# Mutating a nanobody against a CRM domain-containing protein

An acidic surface offers a binder many charged partners, but water competes for each of them, and nonpolar groups among the charges also need covering. This is the problem posed by a site spanning helices and loops on the target, a CRM domain-containing protein from the FCB group. Structures and binding effects alike are computed, not measured, and may be mistaken.

Target: MSDLTSKQRAHLRGLAHPLKPTVHIGKEGVTDAAVDNLLETLAGSELVKVRVLEAAPQSAKATAHALAAKVADAVVIQVMGRNVTLYRPDPDEPEIRLPR

Starting nanobody: QVQLVESGGGSVQAGGSLRLSCAASGTRYPFRVMGWFRQAPGKEREGVAALRTKKGTTYYADSVKGRFTVSLDNAKNTVYLQMNSLKPEDTALYYCAATFDTLRDELEPSEYRYWGQGTQVTVSA

Predicted structure:
């Protein structure tokens, strides 16, 4: 896992601010199906916002770490309220350019 | 539910050709990588050919280079394996595999999340 600088993380948080959640974690928590859904969503976008519903068995922070542990190269960029932002760069055709 | 369905297997004489197809369904986005793997009785599953769907880059095992060609029809969400100059050593159960993950080795079976049931290829001397 490559480390992101503070500047790079701030850039990604700015990009994530207007995003709507496209993955939801509910009462079943972080299941294999939830991980598969996240992986497919990440195939379409390097930044994904996940909504952790009130029914979820774990906190947004714990959920964020569980998801990142199950998705290679995914990085938790932000946990804000019940929203979790994950970043996974496309190694072949990066869409997001990180500042140096 | 993601499904991969292989077809086109069968029996041929050495030197013959077969074309395998793998139709993918149940996805919202294209896979990042699709590949073909094979397993002969008593052997471990091994990578045969793979294709990165976005750039179209292809990868082949040394044993099949120049004889096998992997290709993709995006419109049909189907990957093909054209197998020419077949040898008895190519006899195996052939699997289609795919993933949304980033990969380090496109021919490594453990890096793929989705698998078909396989189609048998038998090459007679």
């Amino acid at each position: 896992m490559s480390d992101l600088t503070s500047k790079q993380r701030a850039h990604l948080r700015g990009l994530a601010h207007p995003l709507k959640p496209t993955v939801h974690i509910g009462k079943e928590g972080v299941t294999d199906a939830a991980v598969d859904n996240l992986l497919e969503t990440l195939a379409g976008s390097e930044l994904v916002k996940v909504r952790v519903l009130e029914a979820a068995p774990q906190s947004a922070k714990a959920t964020a770490h569980a998801l990142a542990a199950k998705v290679a190269d995914a990085v938790v960029i932000q946990v804000m309220g019940r929203n979790v932002t994950l970043y996974r760069p496309d190694p072949d055709e990066p869409e997001i350019r990180l500042p140096r | 539910q993601v499904q991969l369905v292989e077809s086109g297997g069968g029996s041929v004489q050495a030197g013959g050709s077969l074309r395998l197809s793998c139709a993918a369904s149940g996805t919202r986005y294209p896979f990042r990588v699709m590949g073909w793997f094979r397993q002969a009785p008593g052997k471990e599953r091994e990578g045969v050919a793979a294709l990165r769907t976005k750039k179209g880059t292809t990868y082949y095992a040394d044993s099949v280079k120049g004889r096998f060609t992997v290709s993709l029809d995006n419109a049909k969400n189907t990957v093909y394996l054209q197998m020419n100059s077949l040898k008895p050593e190519d006899t195996a159960l052939y699997y289609c595999a795919a993933t949304f993950d980033t990969l380090r080795d496109e021919l490594e079976p453990s890096e793929y999340r989705y698998w078909g049931q396989g189609t048998q290829v038998t090459v007679s001397a």

Numbering is sequential along each chain. Every mutation is in the nanobody, and each mutant is made from and compared with the running best, initially the starting design.

## T102S

T102 in CDR3 hydrogen-bonds to target D73 and rests against target P91. The serine mutant ranks lower and has no reliable pose. Serine keeps the hydroxyl, so the missing methyl group may be what matters.

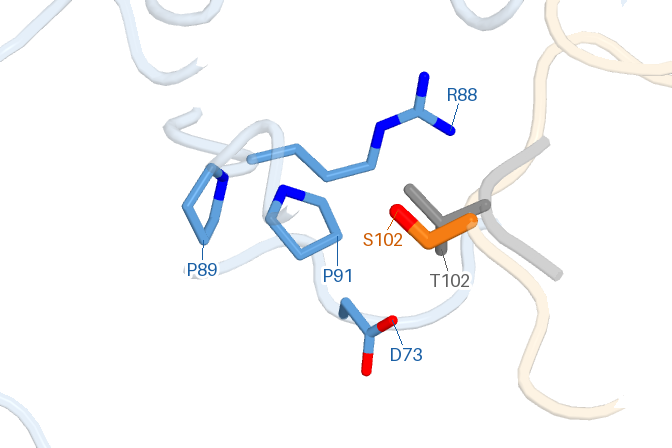
T102S beside target D73, R88, P89 and P91, with the old side chain gray, the new one orange and target residues blue. Throughout, dashed lines are the polar contacts of just the one model drawn; a bond that most other predictions lack is treated as absent in the text.

## K55H

K55 in CDR2 lies against target D92 and E93. Histidine is predicted to be very harmful, and the complex cannot be modelled with confidence. A shorter, mostly neutral side chain probably suits this acidic loop poorly.

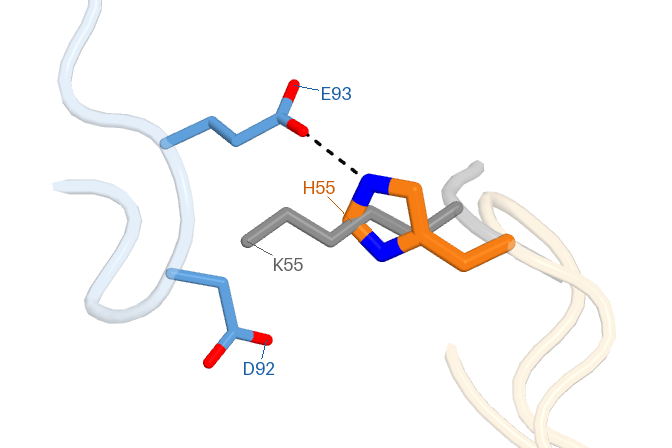
K55H near target D92 and E93.

## P30Y

P30 in CDR1 only grazes target A43. With tyrosine, the design ranks far lower and its placement is uncertain. So light a contact explains little, though proline may help shape the loop.

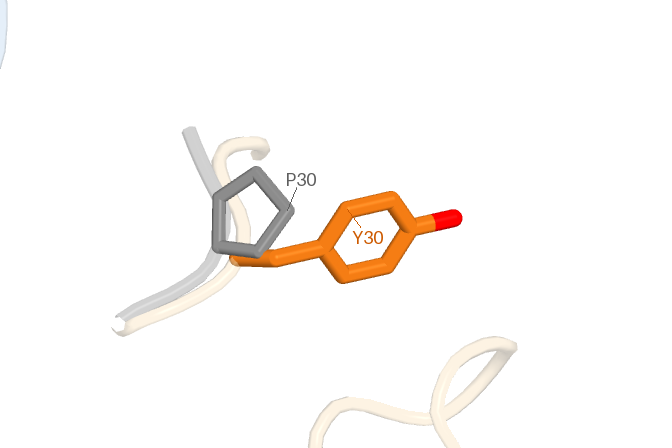
P30Y laid onto the earlier design's pose, with no target residue close enough to draw.

## D101S

D101 in CDR3 touches target L39 and forms a salt bridge with target R88. Serine is predicted to be harmless but no improvement, so the starting design stays. S101 scarcely reaches either residue, while nanobody R113 gains a hydrogen bond to the backbone of target D32. The salt bridge appears dispensable.

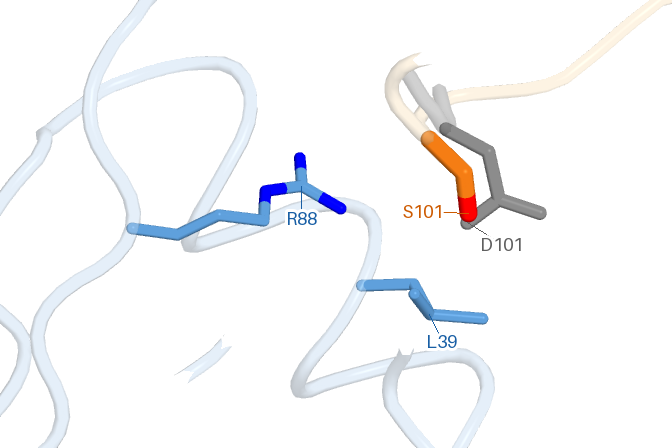
D101S with target L39 and R88.

## R28S

R28 in CDR1 hydrogen-bonds to target N37 and T41, and engages target E40 through packing, a salt bridge and a backbone hydrogen bond. The mutant is inferior by the score. No dependable pose emerges, plausibly because serine lacks the reach and charge to sustain this network.

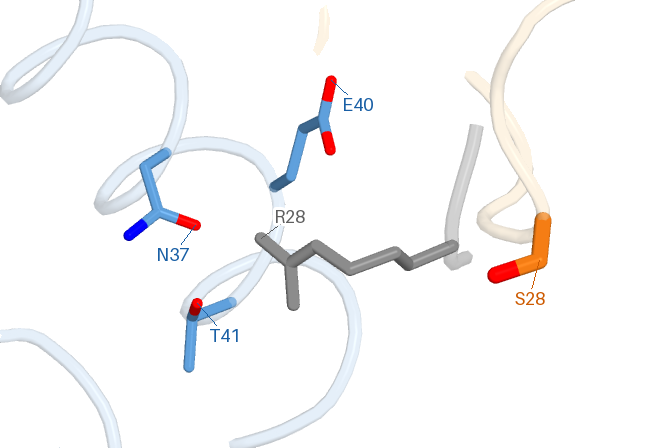
R28S with target N37, E40 and T41.

## Y29K

Y29 in CDR1 lies against target E40, T41 and G44, and its backbone hydrogen-bonds to E40. Lysine ranks higher and enters the running best.

K29 keeps only the E40 contacts. Elsewhere, nanobody R113 gains a hydrogen bond to the backbone of target K70, while nanobody K54 loses its salt bridge to target D90 and K55 its packing on target D92. These changes do not clearly explain the gain, although added positive charge may suit the acidic surface.

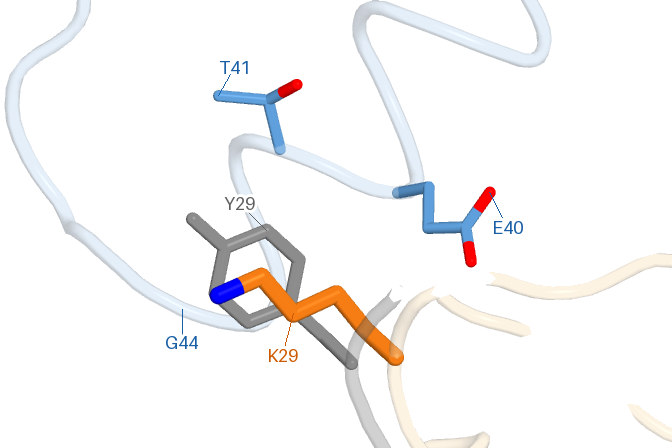
Y29K with target E40, T41 and G44.

## F100I

F100 in CDR3 covers target L39, E40 and A43, and its backbone hydrogen-bonds to target R88. Isoleucine is far inferior by the score and yields no trustworthy pose. Hydrophobicity alone seems insufficient, perhaps because a branched chain cannot cover the helix as a flat ring does.

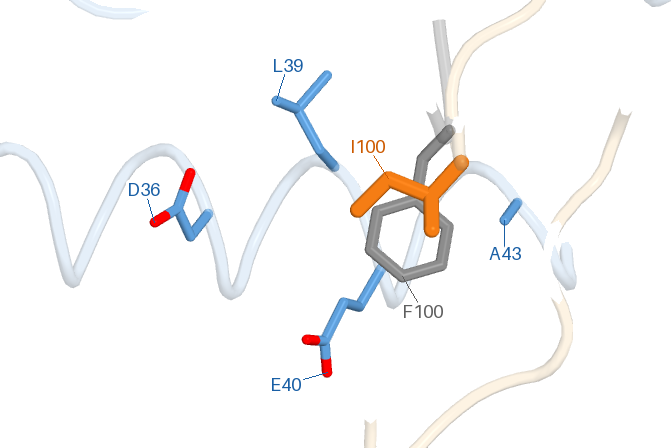
F100I with target D36, L39, E40 and A43.

## F100S

Serine now replaces the same ring over target L39, E40 and A43. This mutant ranks much lower, again without a well-defined complex. A small polar residue would presumably leave the patch uncovered.

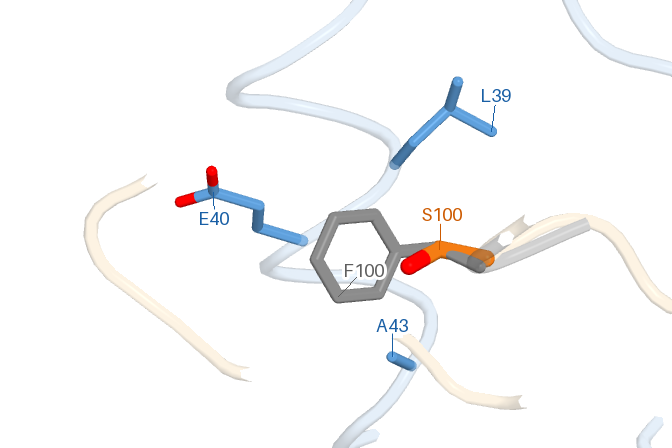
F100S with target L39, E40 and A43.

## F100W

Tryptophan takes the place of F100 on that helical patch. The mutation is predicted to be very helpful, and Y29K/F100W becomes the running best.

W100 keeps the same partners, including the backbone bond to target R88. Nanobody K29 gains contact with target G44, and R28 loses its bond to the backbone of target N37. The larger ring probably covers the patch more fully, consistent with the isoleucine and serine results.

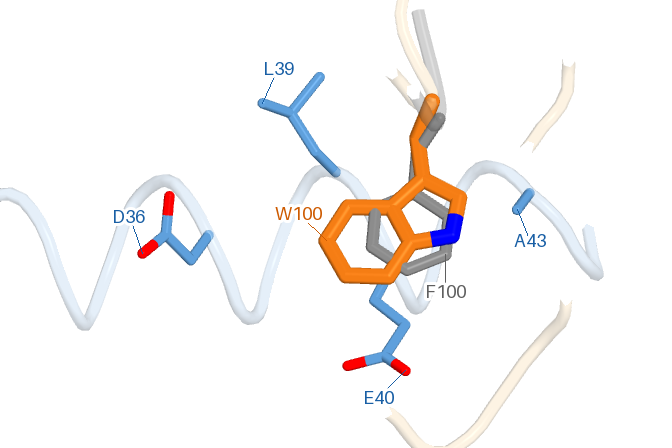
F100W with target D36, L39, E40 and A43.

## T102S on Y29K/F100W

In this background T102 hydrogen-bonds to target D73 and touches target R88 and P91. Serine again ranks lower. It keeps the hydrogen bond but loses the packing, which suggests that nonpolar contact is valuable here.

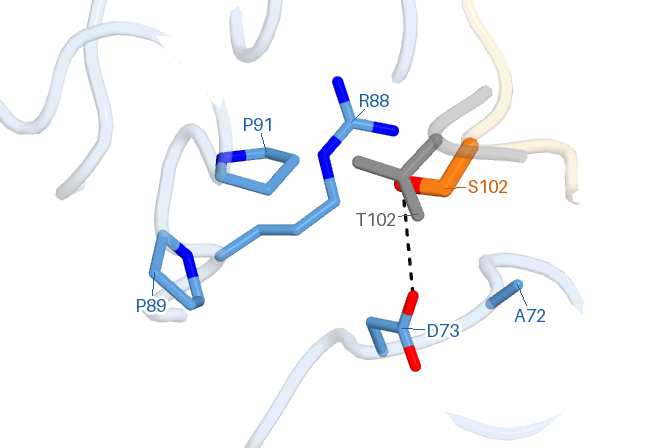
T102S with target A72, D73, R88, P89 and P91.

## Y114F

Y114 in CDR3 both hydrogen-bonds to and leans on target D36. The score is essentially level with phenylalanine, and tyrosine is retained. F114 keeps the packing alone, while nanobody R28, K54 and K55 recover their earlier contacts with target N37, D90 and D92, respectively. The hydroxyl may contribute little, or these gains may offset its loss.

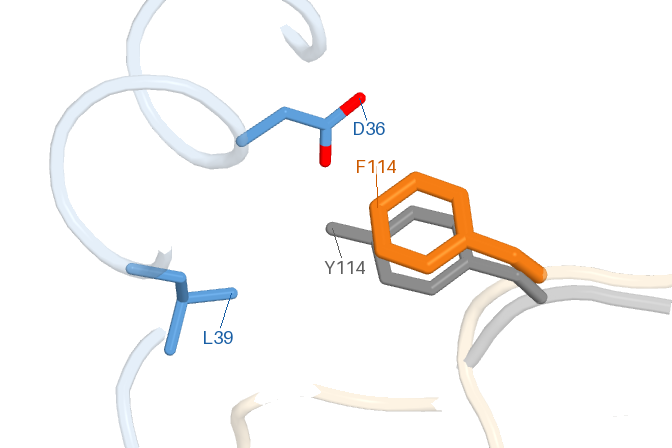
Y114F with target D36 and L39.

## R113W

R113 in CDR3 rests on target L39 and hydrogen-bonds to the backbone of target K70. Tryptophan is predicted to be strongly harmful, leaving the pose unresolved. Its rigid ring may fit badly where a flexible chain can both pack and reach a backbone carbonyl.

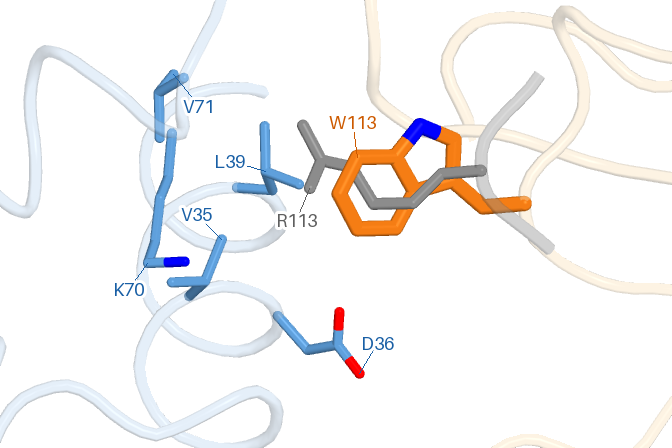
R113W with target V35, D36, L39, K70 and V71.

## R28T

R28 still links target N37, E40 and T41. The threonine mutant ranks far lower. T28 hydrogen-bonds only to E40, and nanobody K29 and D101 lose their packing on target G44 and L39, respectively. As with serine, a short neutral residue seems unable to replace arginine.

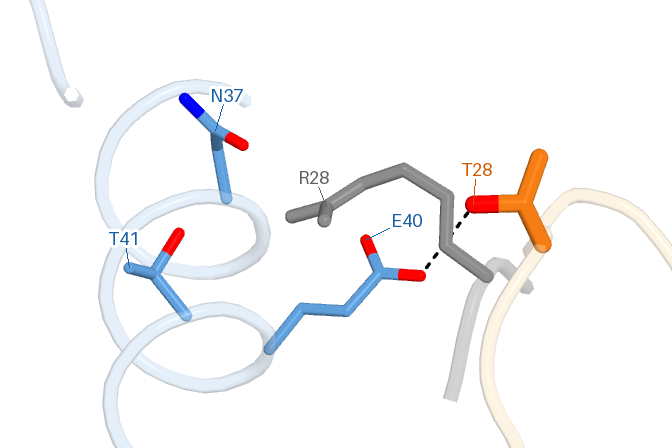
R28T with target N37, E40 and T41.

## T102F

Phenylalanine replaces T102, with its hydrogen bond to target D73 and packing on target R88 and P91. The mutant is superior by the score, so the running best is now Y29K/F100W/T102F.

F102 gives up the hydrogen bond but spreads across target D73, R88, P89, D90 and P91. Nanobody R28 regains the backbone of target N37, K55 pairs with target E93, and R32 no longer sits near the like charge of target R88, although K29 leaves target G44. Taken with the serine mutants, this suggests that covering the loop matters more than supplying a hydroxyl.

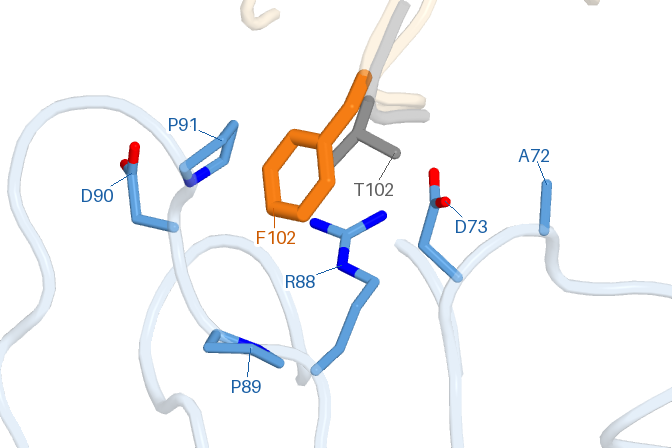
T102F with target A72, D73, R88, P89, D90 and P91.

## K55R

K55 now forms a salt bridge with target E93. Arginine ranks about equally and is not carried forward. It makes the same bridge, so a long cationic side chain seems to be the feature that histidine lacks.

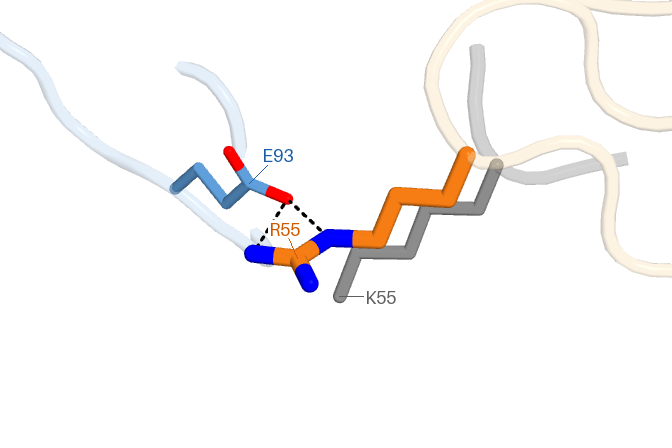
K55R with target E93.

## R32L

R32 in CDR1 forms salt bridges with target D90 and D92. Leucine is predicted to be neutral, and the running best stands. L32 touches target A43 instead, while nanobody K54 loses its bridge to target E93 and F102 its contact with target D73. The new packing may compensate, or these bridges may be worth little in water.

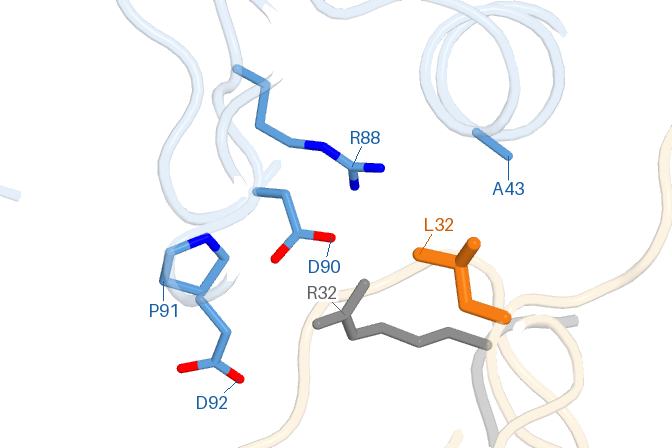
R32L with target A43, R88, D90, P91 and D92.

## R28T on Y29K/F100W/T102F

Here R28 holds target E40, T41 and both the side chain and backbone of N37. Threonine is inferior by the score and is not kept. T28 again bonds only to E40, suggesting that better packing elsewhere does not make the arginine redundant.

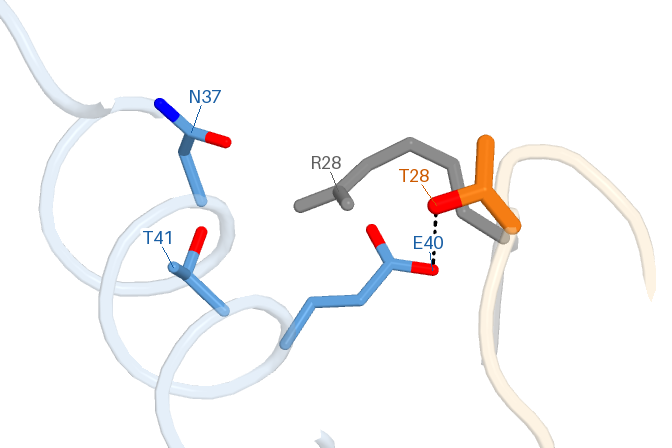
R28T with target N37, E40 and T41.

## What the predictions favor

The best design overall is Y29K/F100W/T102F, which ranks far higher than the start and has a confidently modelled interface.

Final nanobody: QVQLVESGGGSVQAGGSLRLSCAASGTRKPFRVMGWFRQAPGKEREGVAALRTKKGTTYYADSVKGRFTVSLDNAKNTVYLQMNSLKPEDTALYYCAATWDFLRDELEPSEYRYWGQGTQVTVSA

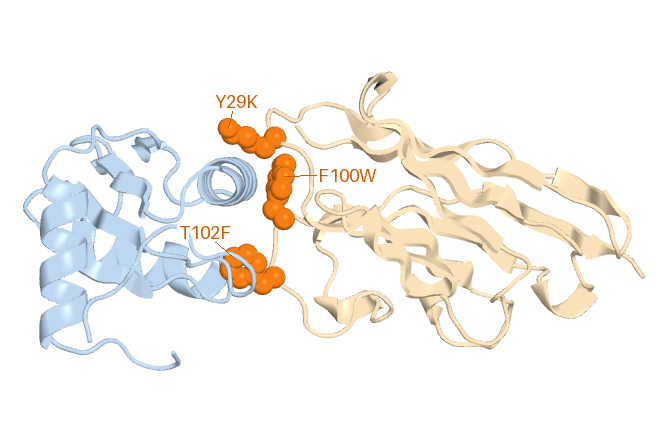
The whole final complex, with the target pale blue, the nanobody pale orange and the side chains that differ from the start as orange spheres.

The predictions favor aromatic cover at nanobody positions 100 and 102: tryptophan over target L39, E40 and A43, and phenylalanine along the target loop from R88 to P91. Around these they favor long, positively charged side chains, with arginine at 28 spanning target N37, E40 and T41, lysine at 29 beside E40, lysine or arginine at 55 facing target E93, and arginine at 113 reaching the backbone of target K70.

Not every polar contact appears necessary, since D101S, Y114F and R32L each leave the ranking about level. The predictions argue against shortening nanobody R28, placing histidine at 55, removing the ring at 100 or trimming position 102 to serine. They also disfavor tyrosine at 30 and tryptophan at 113, so aromatic bulk is expected to help only where the target offers a surface that fits it.